Antibody edits against an acylphosphatase

The antibody covered a patch of the acylphosphatase from Candidatus Beckwithbacteria bacterium made up of a glycine-rich loop, the start of the following helix, a neighbouring strand and turn, and the C-terminal tail. This surface mixes exposed backbone and basic side chains with a few hydrophobic ones. All structures and binding effects described here were predicted by computer, and none was measured in a laboratory.

Target sequence: MKKHLNITITGRVQGVGFRFFVKSLATKFNLSGFVKNQINGSVYLEIEGDTPNIEEFLVKIKQGPRNAKVQDFKIEEVKIKNFASFEILR

Starting antibody Fv: VH: QVQLVQSGAEVKKPGASVKVSCRASGYNFTKYQIHWVRQAPGQGLEWMGWSNPLNGYTNYTQKFQGRVTLTTDTSINTAYMELSRLRPDDTAVYYCARIANIKGLLVGLDPWGQGTLVTVSS VL: QSVLTQPPSASGSPGQSVTISCTGTSNDPGLGDYLSWYQHHPGKAPKLMIYEDSKRPSGVPDRFSGSKSGNTASLTVSGLQAEDEADYYCNSEDENDHYVFGGGTKLTVL

In silico complex, binder last:
């Protein structure tokens, strides 16, 4: 069953390669969507795909890349939008 | 009008440090990263790093890790770049620049400060 | 490892078009997902001319256009004018969120 999650990540998460880390994992787990930096210092992403793959993805993303310090996650499930690929947005 | 105004030119000896200031006006200083870019004589633009006034976080290119310190003082809307253990090849014009916000996208560097010449010579 | 390669110079006569190339490596994160272009007149601050490969900030004339195909980005200046004589830099981010500038291209108006 496919899910779509909107995720906001706070902490030391910009300038640590977080967006490329997210794109690499989304590709590995065959997920679509996007990730971007937000003005308030957070990382925002939308992810879409099969529930088991999303669950594995979330375990990795909550750890973050080596130089990140993840403090909080906000997760919201919304309707499927049918993204074709995974992109880094600016 | 958004402006970045930098401190004046500096002449330094090898081994010294330099601290360049960048005073911001016309926007909410805490909302936008300040980047630092330099240009040595006859060379291209070289990115050094950024600081985020909101939280004090920084990101430096590997070349400058350990020699550059980027700080901000939000009480006077000013960013600072300090470069230590100066060498003659650190002679350059140093620019501060703000991350741009174009239609909600954090893309590019706009505006830039006027540049600060730092000369390192014996 | 990210390197953005530009020709060191380009030239054209007034009214002509000139294209400046910017080529990254073929691996991630060569050019990255998006690329910017800056104009730099000596003695002045650099100016953002193109963002997200092809978009112009407000105030940049439409005779400046950008494109990207594969691992090569291009800046085209049409209707060349004397004030277009400047250095031009492409810029992208690498996988560590570090900015990378190309080596720069000196555009001469003949």
């Amino acid at each position: 069953m496919k899910k779509h999650l909107n995720i906001t990540i706070t902490g030391r998460v910009q300038g640590v390669g977080f967006r490329f880390f997210v794109k690499s994992l989304a590709t590995k787990f065959n997920l679509s969507g996007f990730v971007k930096n937000q003005i308030n210092g957070s990382v925002y992403l939308e992810i879409e795909g099969d529930t088991p793959n999303i669950e594995e993805f979330l375990v990795k993303i909550k750890q973050g890349p080596r130089n990140a310090k993840v403090q909080d996650f906000k997760i919201e499930e919304v309707k499927i939008k049918n993204f074709a690929s995974f992109e880094i947005l600016r | 009008q958004v402006q970045l105004v930098q401190s004046g030119a500096e002449v330094k000896k090898p081994g010294a440090s330099v601290k360049v200031s960048c005073r911001a006006s016309g926007y909410n200083f805490t909302k936008y990263q300040i980047h630092w870019v330099r240009q040595a004589p006859g060379q291209g633009l070289e990115w050094m790093g950024w600081s985020n006034p909101l939280n004090g976080y920084t990101n430096y290119t590997q070349k400058f890790q350990g020699r550059v310190t980027l700080t901000t003082d939000t009480s006077i809307n000013t960013a600072y770049m300090e470069l230590s253990r100066l060498r003659p090849d650190d002679t350059a014009v140093y620019y501060c620049a703000r991350i741009a916000n174009i239609k909600g996208l954090l893309v590019g560097l706009d505006p830039w400060g006027q540049g600060t010449l730092v000369t390192v010579s014996s | 490892q990210s390197v953005l390669t530009q020709p060191p110079s380009a030239s054209g006569s007034p009214g002509q078009s000139v294209t400046i190339s910017c080529t990254g490596t073929s691996n991630d994160p060569g050019l990255g997902d998006y690329l910017s272009w800056y104009q730099h007149h000596p003695g002045k601050a650099p100016k953002l001319m193109i963002y997200e490969d092809s978009k112009r900030p407000s105030g940049v004339p439409d005779r400046f256009s950008g494109s990207k195909s594969g691992n090569t980005a291009s800046l085209t200046v049409s209707g060349l004018q004397a004030e277009d004589e400047a250095d031009y830099y492409c810029n992208s981010e690498d996988e560590n969120d570090h900015y990378v500038f190309g080596g720069g291209t000196k555009l001469t108006v003949l």

H: and L: mark the heavy and light chains, each numbered sequentially, and residues without a prefix belong to the target. The starting antibody was the first lead, and each design was built on and compared with the current lead.

1. Changing H:tyrosine 57 to aspartate, L:aspartate 94 to glutamate and L:aspartate 97 to glutamate reduced predicted binding. In CDR-H2, H:Tyr57 had rested against Gly11 and Arg12, whereas aspartate made a salt bridge to Arg12. In CDR-L3, L:Asp97 had paired with Arg19 and hydrogen-bonded to the backbone of Gly15, Val16 and Gly17. The longer glutamate kept the salt bridge, traded Val16 for Phe18 and reached Asn37, while L:94 still only grazed Phe20. The new polar contacts may not have repaid the loss of the ring, but no edit was isolated.

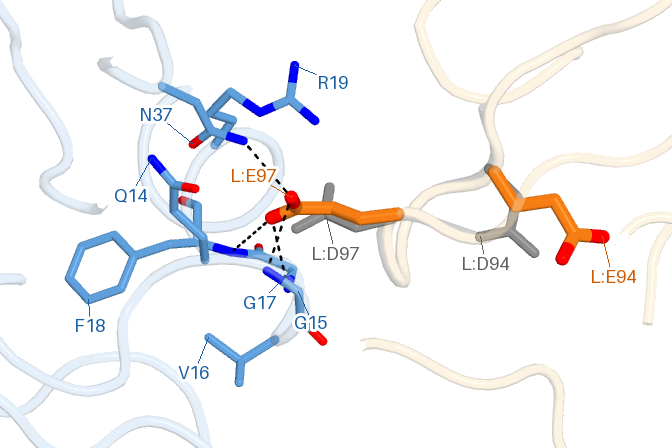
L:Asp97 and L:Asp94 to glutamate beside target residues Gln14 to Arg19 and Asn37, with old side chains gray, new ones orange and the target blue. Only one of the repeated predictions is pictured each time, with dashes for its possible hydrogen bonds; the text goes by what most predictions agree on, which may be fewer bonds.

2. L:aspartate 94 to valine, on its own, greatly reduced predicted binding. The aspartate had only brushed Phe20, yet with valine the complex could not be modelled reliably. So slight a contact does not explain the loss, and the aspartate may instead have helped shape CDR-L3.

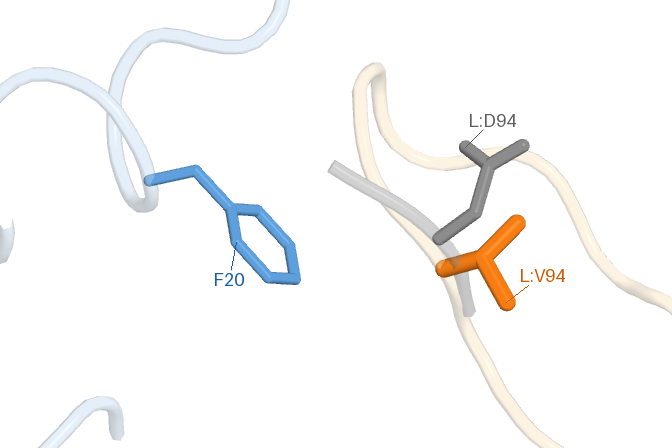
L:Asp94 to valine, with target Phe20.

3. With L:aspartate 97 to serine, predicted binding was sharply reduced. No dependable binding position emerged. Backbone NH groups in a glycine-rich loop, backed by an arginine, make a natural site for an anion, and short, neutral serine probably could not replace the carboxylate there.

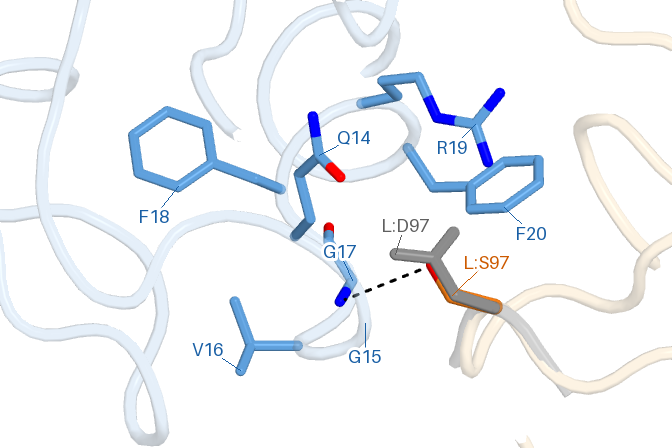
L:Asp97 to serine, with target residues Gln14 to Phe20.

4. H:leucine 105 to threonine and H:leucine 106 to phenylalanine, both in CDR-H3, improved predicted binding. Threonine stayed against Arg90, and phenylalanine touched Arg90 as well as the leucine's old partner, Ile39. The H:Gly104 backbone gained a hydrogen bond to Lys36, and L:Tyr34 shifted from Arg90 to Leu89. A snugger fit between strand and tail may explain the gain. This design became the current lead.

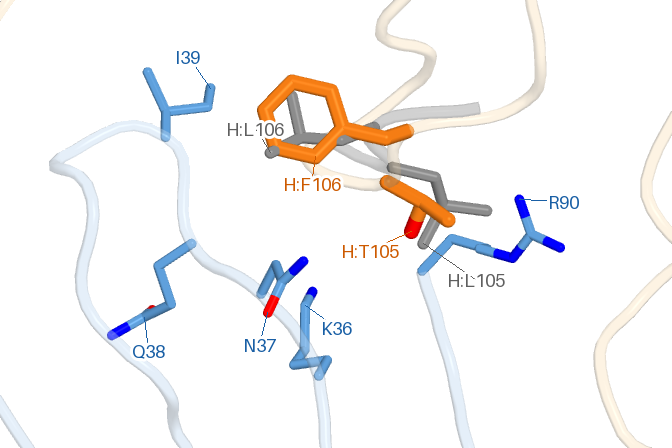
H:Leu106 to phenylalanine and H:Leu105 to threonine, with target residues Lys36 to Ile39 and Arg90.

5. The next design combined H:threonine 105 to isoleucine, H:phenylalanine 106 to leucine, L:glutamate 93 to serine and L:aspartate 97 to leucine, and predicted binding was greatly reduced. Its placement on the target was uncertain. L:Glu93 had formed salt bridges with Arg19 and Arg90, so the light-chain edits removed both acids serving Arg19. That seems a likelier cause than the CDR-H3 edits, which put hydrophobic side chains back where the starting antibody had them.

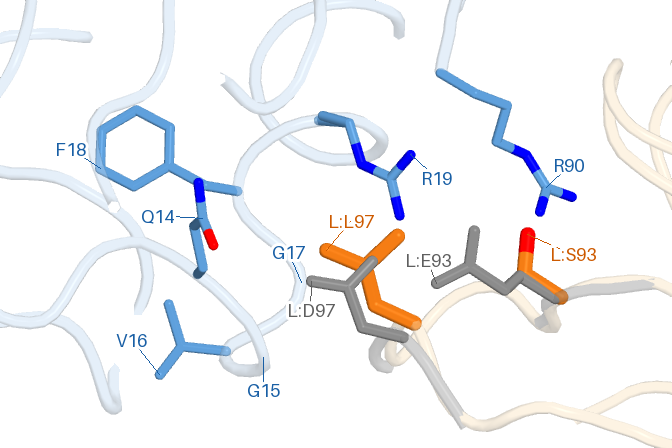
L:Asp97 to leucine and L:Glu93 to serine, overlaid on the earlier design's pose, with target residues Gln14 to Arg19 and Arg90.

6. H:asparagine 52 to leucine, H:tyrosine 57 to leucine, H:threonine 58 to asparagine and L:glycine 32 to aspartate together left predicted binding much reduced. No convincing complex was obtained. In the lead, H:Tyr57 lay against Arg12 and the H:Thr58 backbone hydrogen-bonded to it, while H:Asn52 skimmed Gln14 and L:Gly32 had no lasting contact. Disturbing CDR-H2 around Arg12 is a plausible cause, though losing a flexible glycine in CDR-L1 could also have mattered.

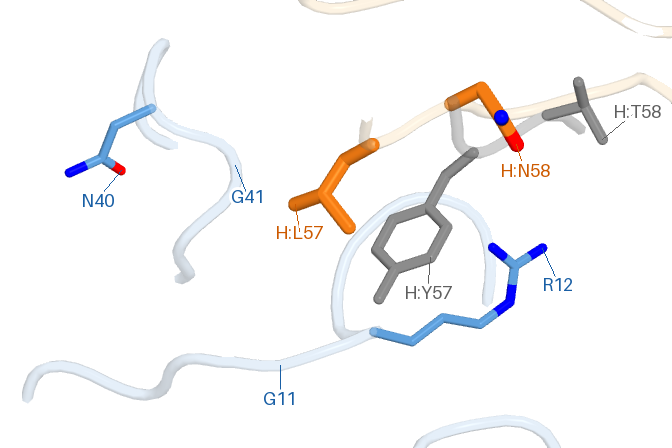
H:Tyr57 to leucine and H:Thr58 to asparagine, with target Gly11, Arg12, Asn40 and Gly41.

7. H:asparagine 52 to leucine, H:leucine 54 to valine, H:asparagine 59 to aspartate and L:aspartate 97 to glycine strongly reduced predicted binding. Again the antibody found no well-defined position. H:Leu54 had covered Asn40 and H:Asn59 had touched Gly15, with H:Asn52 at the fringe. Given design 3, removing the L:97 carboxylate may have been enough, so little can be concluded about the heavy-chain edits.

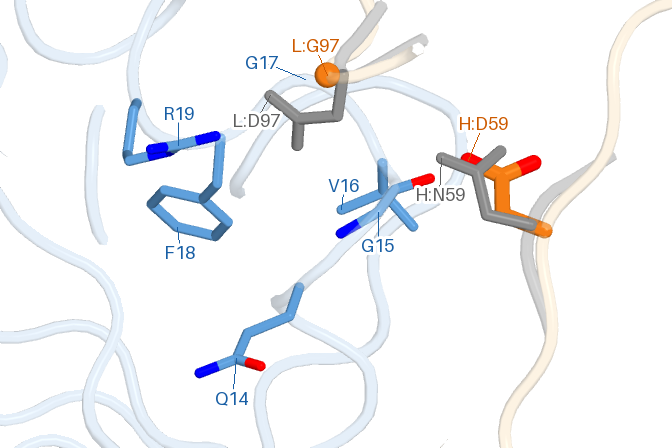
L:Asp97 to glycine and H:Asn59 to aspartate, overlaid on the earlier design's pose, with target residues Gln14 to Arg19.

8. The single edit H:asparagine 101 to glutamate improved predicted binding. Asparagine in this CDR-H3 position had hardly reached Ile39, but glutamate settled against it. H:Phe106 also gained contact with Asn37, and L:Asp33 hydrogen-bonded to the Ile88 backbone. No salt bridge appeared, so the benefit may have come from the longer side chain, perhaps helped by general attraction to a basic surface. The edit was carried forward.

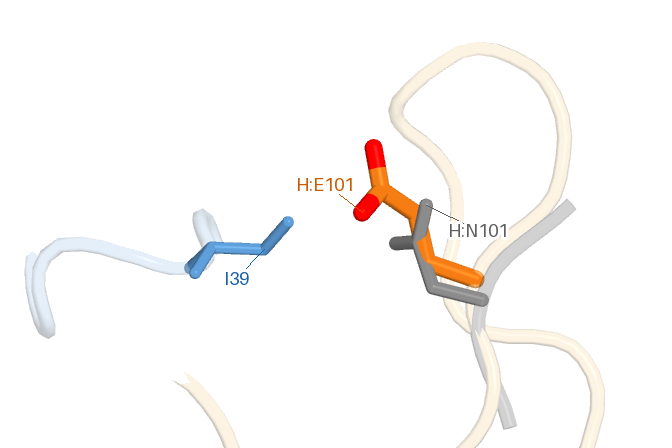
H:Asn101 to glutamate, with target Ile39.

9. After H:leucine 54 to proline, L:aspartate 94 to serine and L:asparagine 96 to aspartate, predicted binding was heavily reduced. Proline gave up the leucine's contact with Asn40, and H:Trp50 came away from Gly15. L:Ser94 now brushed Phe20, and L:96 remained barely in reach of Gly15 and Gly17. A new backbone hydrogen bond between H:Phe106 and Arg90 evidently did not compensate. Either a distorted CDR-H2 or the loss of L:Asp94 could have been responsible.

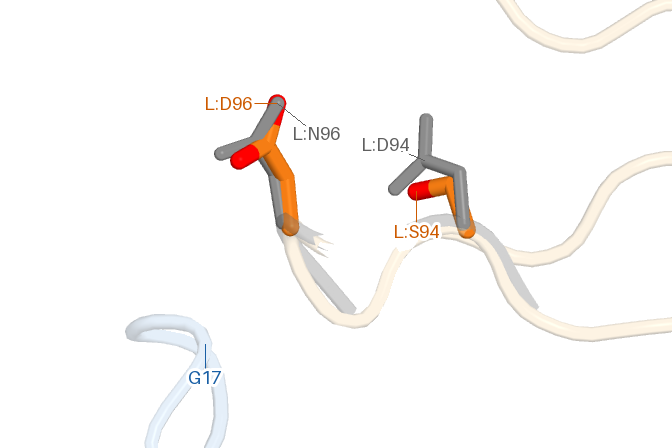
L:Asn96 to aspartate and L:Asp94 to serine, with target Gly17.

10. H:tryptophan 50 to tyrosine with L:asparagine 96 to serine reduced predicted binding. The broad indole had lain against Gln14 and Gly15, and the smaller ring only skimmed them. Serine was as marginal at Gly15 and Gly17 as asparagine had been, which suggests, without proving, that the tryptophan was the greater loss.

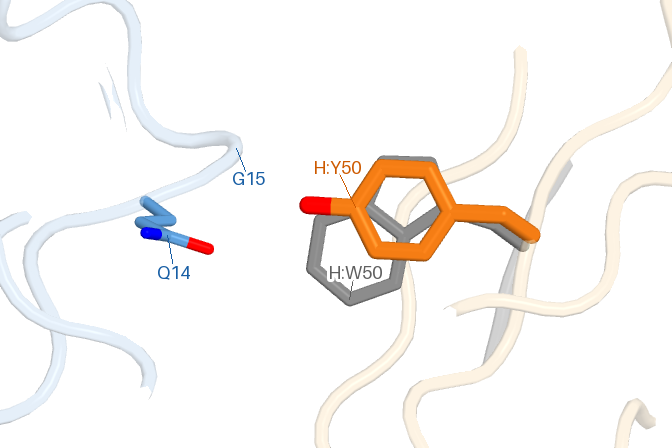
H:Trp50 to tyrosine, with target Gln14 and Gly15.

11. With H:threonine 105 to glutamate, H:phenylalanine 106 to leucine and L:tyrosine 34 to glutamate, predicted binding was improved. Threonine had by now only light contact with Lys36 and Arg90, whereas glutamate formed a salt bridge to Lys36. H:Leu106 kept Asn37, Ile39 and Arg90 but lost Gln38. In CDR-L1, L:Glu34 kept the tyrosine's contact with Leu89, let go of Ile88 and hydrogen-bonded to the Arg90 backbone. The L:Asn91 backbone also bonded to Arg90, while H:Gly104 lost its bond to Lys36. Added acidity plausibly suited this basic region, and all three edits entered the current lead.

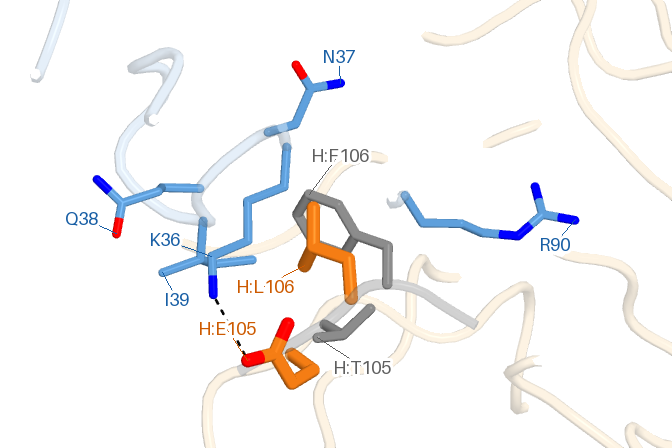
H:Phe106 to leucine and H:Thr105 to glutamate, with target residues Lys36 to Ile39 and Arg90.

12. H:lysine 31 to aspartate, H:glutamine 33 to serine and H:glutamate 105 to aspartate greatly reduced predicted binding. The Lys36 salt bridge survived. In CDR-H1, H:31 still grazed Ile39, and H:33 lost a faint contact with Gln14. L:Glu93 gained contact with Arg90, but L:Asp33 ended up near Glu87, where like charges may have repelled. These modest shifts do not fully explain so large a drop.

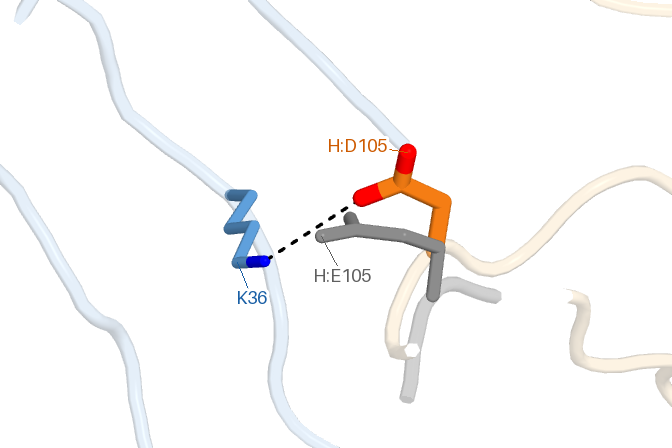
H:Glu105 to aspartate, with target Lys36.

13. H:alanine 100 to isoleucine, L:glutamate 34 to phenylalanine, L:asparagine 96 to phenylalanine and L:histidine 98 to arginine improved predicted binding. L:Phe34 lay against both Leu89 and Arg90 and bonded to Arg90 through its own backbone. L:Phe96 covered Val16 and Gly17, where asparagine had merely brushed Gly15. Neither H:100 nor L:98 made steady target contact before or after. H:Glu105 traded its Lys36 salt bridge for contact with Arg90, H:Gly104 regained Lys36, and H:Tyr57 regained Gly11. H:Asn59 loosened from Gly15, and L:Asp33 lost a salt bridge to Lys23. The added nonpolar contact may have outweighed the lost ion pairs. All four edits were kept.

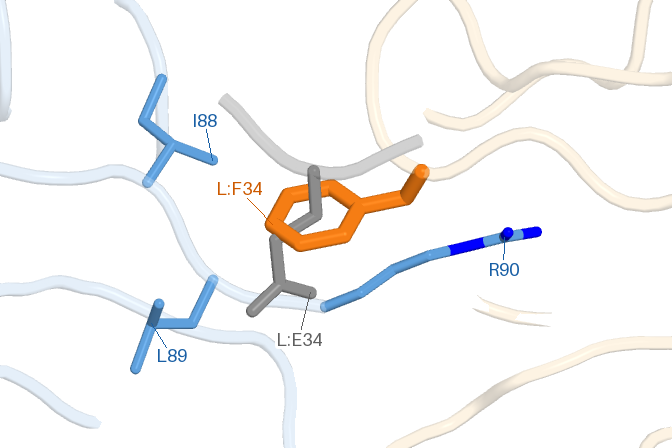
L:Glu34 to phenylalanine, with target Ile88, Leu89 and Arg90.

14. Pairing H:glutamate 101 to methionine with L:aspartate 97 to glutamine sharply reduced predicted binding. The model gave no trustworthy complex. H:Glu101 had leaned on Ile39, and L:Asp97 had engaged Gly15, Arg19 and Asn37. Glutamine can hydrogen-bond but cannot form a salt bridge, which fits the earlier losses with neutral residues at L:97, though methionine may have contributed.

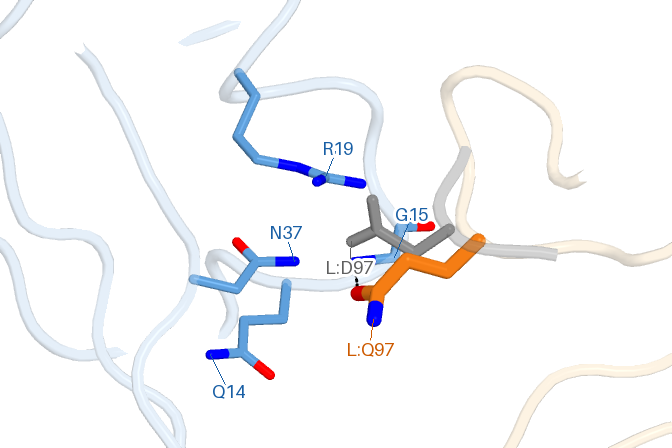
L:Asp97 to glutamine, with target Gln14, Gly15, Arg19 and Asn37.

15. H:tyrosine 57 to glycine, H:threonine 58 to proline, H:asparagine 59 to tyrosine and L:phenylalanine 96 to tyrosine left predicted binding far lower. H:57 and H:58 lost their hold on Gly11 and Arg12, and the contacts of H:Trp50 with Gln14, H:Leu54 with Asn40 and H:Glu105 with Arg90 also went. H:Tyr59 sat closer against Gly15, and L:Tyr96 still covered Val16 and Gly17. Glycine and proline probably disrupted CDR-H2 as a whole.

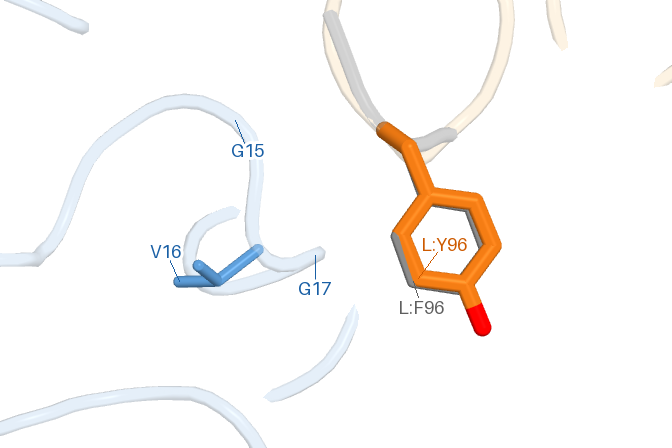
L:Phe96 to tyrosine, with target Gly15, Val16 and Gly17.

16. L:phenylalanine 96 to histidine alone greatly reduced predicted binding. Histidine touched Val16 and Gly17 just as phenylalanine had, so the contacts do not explain it. A smaller, more polar ring may be a poorer partner for that surface.

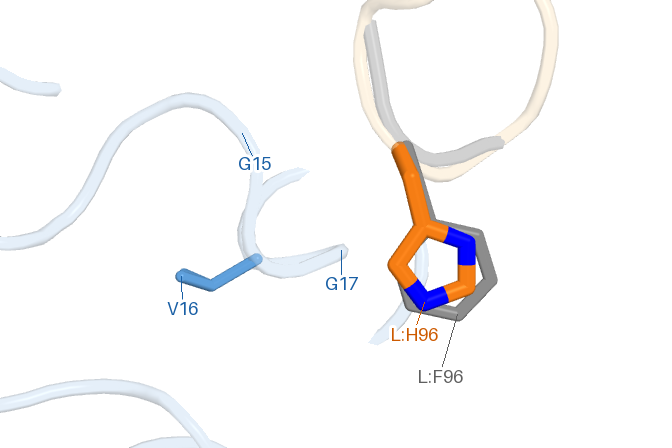
L:Phe96 to histidine, with target Gly15, Val16 and Gly17.

17. With L:glutamate 95 to leucine, predicted binding was again much reduced. Both side chains rested against Phe20, so the contacts offer no clear reason. Although leucine looks a natural partner for an aromatic ring, the acid may have supported the CDR-L3 conformation or complemented the target's positive charge.

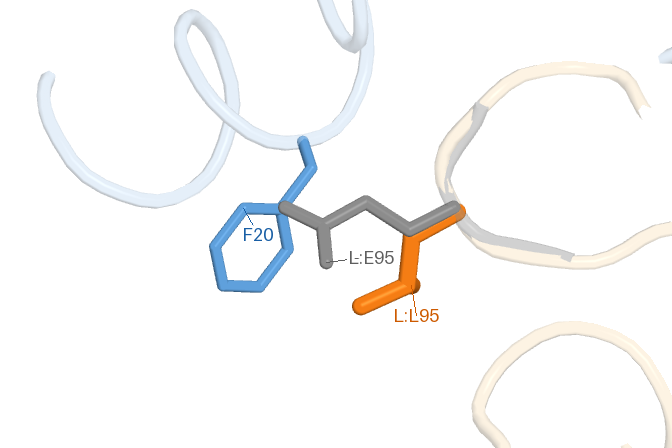
L:Glu95 to leucine, with target Phe20.

Design 13 was the best overall, with a confidently modelled interface and predicted binding greatly improved over the start. It carried H:Ile100, H:Glu101, H:Glu105, L:Phe34, L:Phe96 and L:Arg98, with H:106 back at its original leucine.

Final antibody Fv: VH: QVQLVQSGAEVKKPGASVKVSCRASGYNFTKYQIHWVRQAPGQGLEWMGWSNPLNGYTNYTQKFQGRVTLTTDTSINTAYMELSRLRPDDTAVYYCARIIEIKGELVGLDPWGQGTLVTVSS VL: QSVLTQPPSASGSPGQSVTISCTGTSNDPGLGDFLSWYQHHPGKAPKLMIYEDSKRPSGVPDRFSGSKSGNTASLTVSGLQAEDEADYYCNSEDEFDRYVFGGGTKLTVL

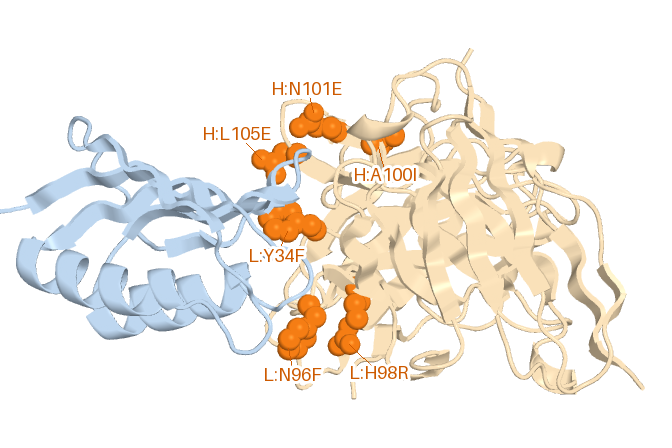
The whole final complex, with the target pale blue, the antibody pale orange and side chains that differ from the start as orange spheres.

Against this target, the predictions favor a carboxylate at L:97, set between the glycine-rich loop and Arg19, with L:Glu93 bridging Arg19 and Arg90. They also favor keeping L:Asp94 and L:Glu95, although the contacts do not show why. Around that acidic core they favor phenylalanine at L:96 over Val16 and Gly17, and an intact CDR-H2, with H:Trp50 on Gln14, H:Leu54 on Asn40, and H:Tyr57 and the H:Thr58 backbone on Arg12.

Along the strand and tail, they favor glutamate at H:101 and a hydrophobic side chain at H:106 against Ile39. H:Glu105 and L:Phe34 suited the Arg90 end, though each arrived with other edits. The changes to avoid are neutral residues at L:97, hydrophobic replacements for the acids at L:94 and L:95, histidine at L:96 and, less certainly, smaller side chains or prolines at the CDR-H2 contacts.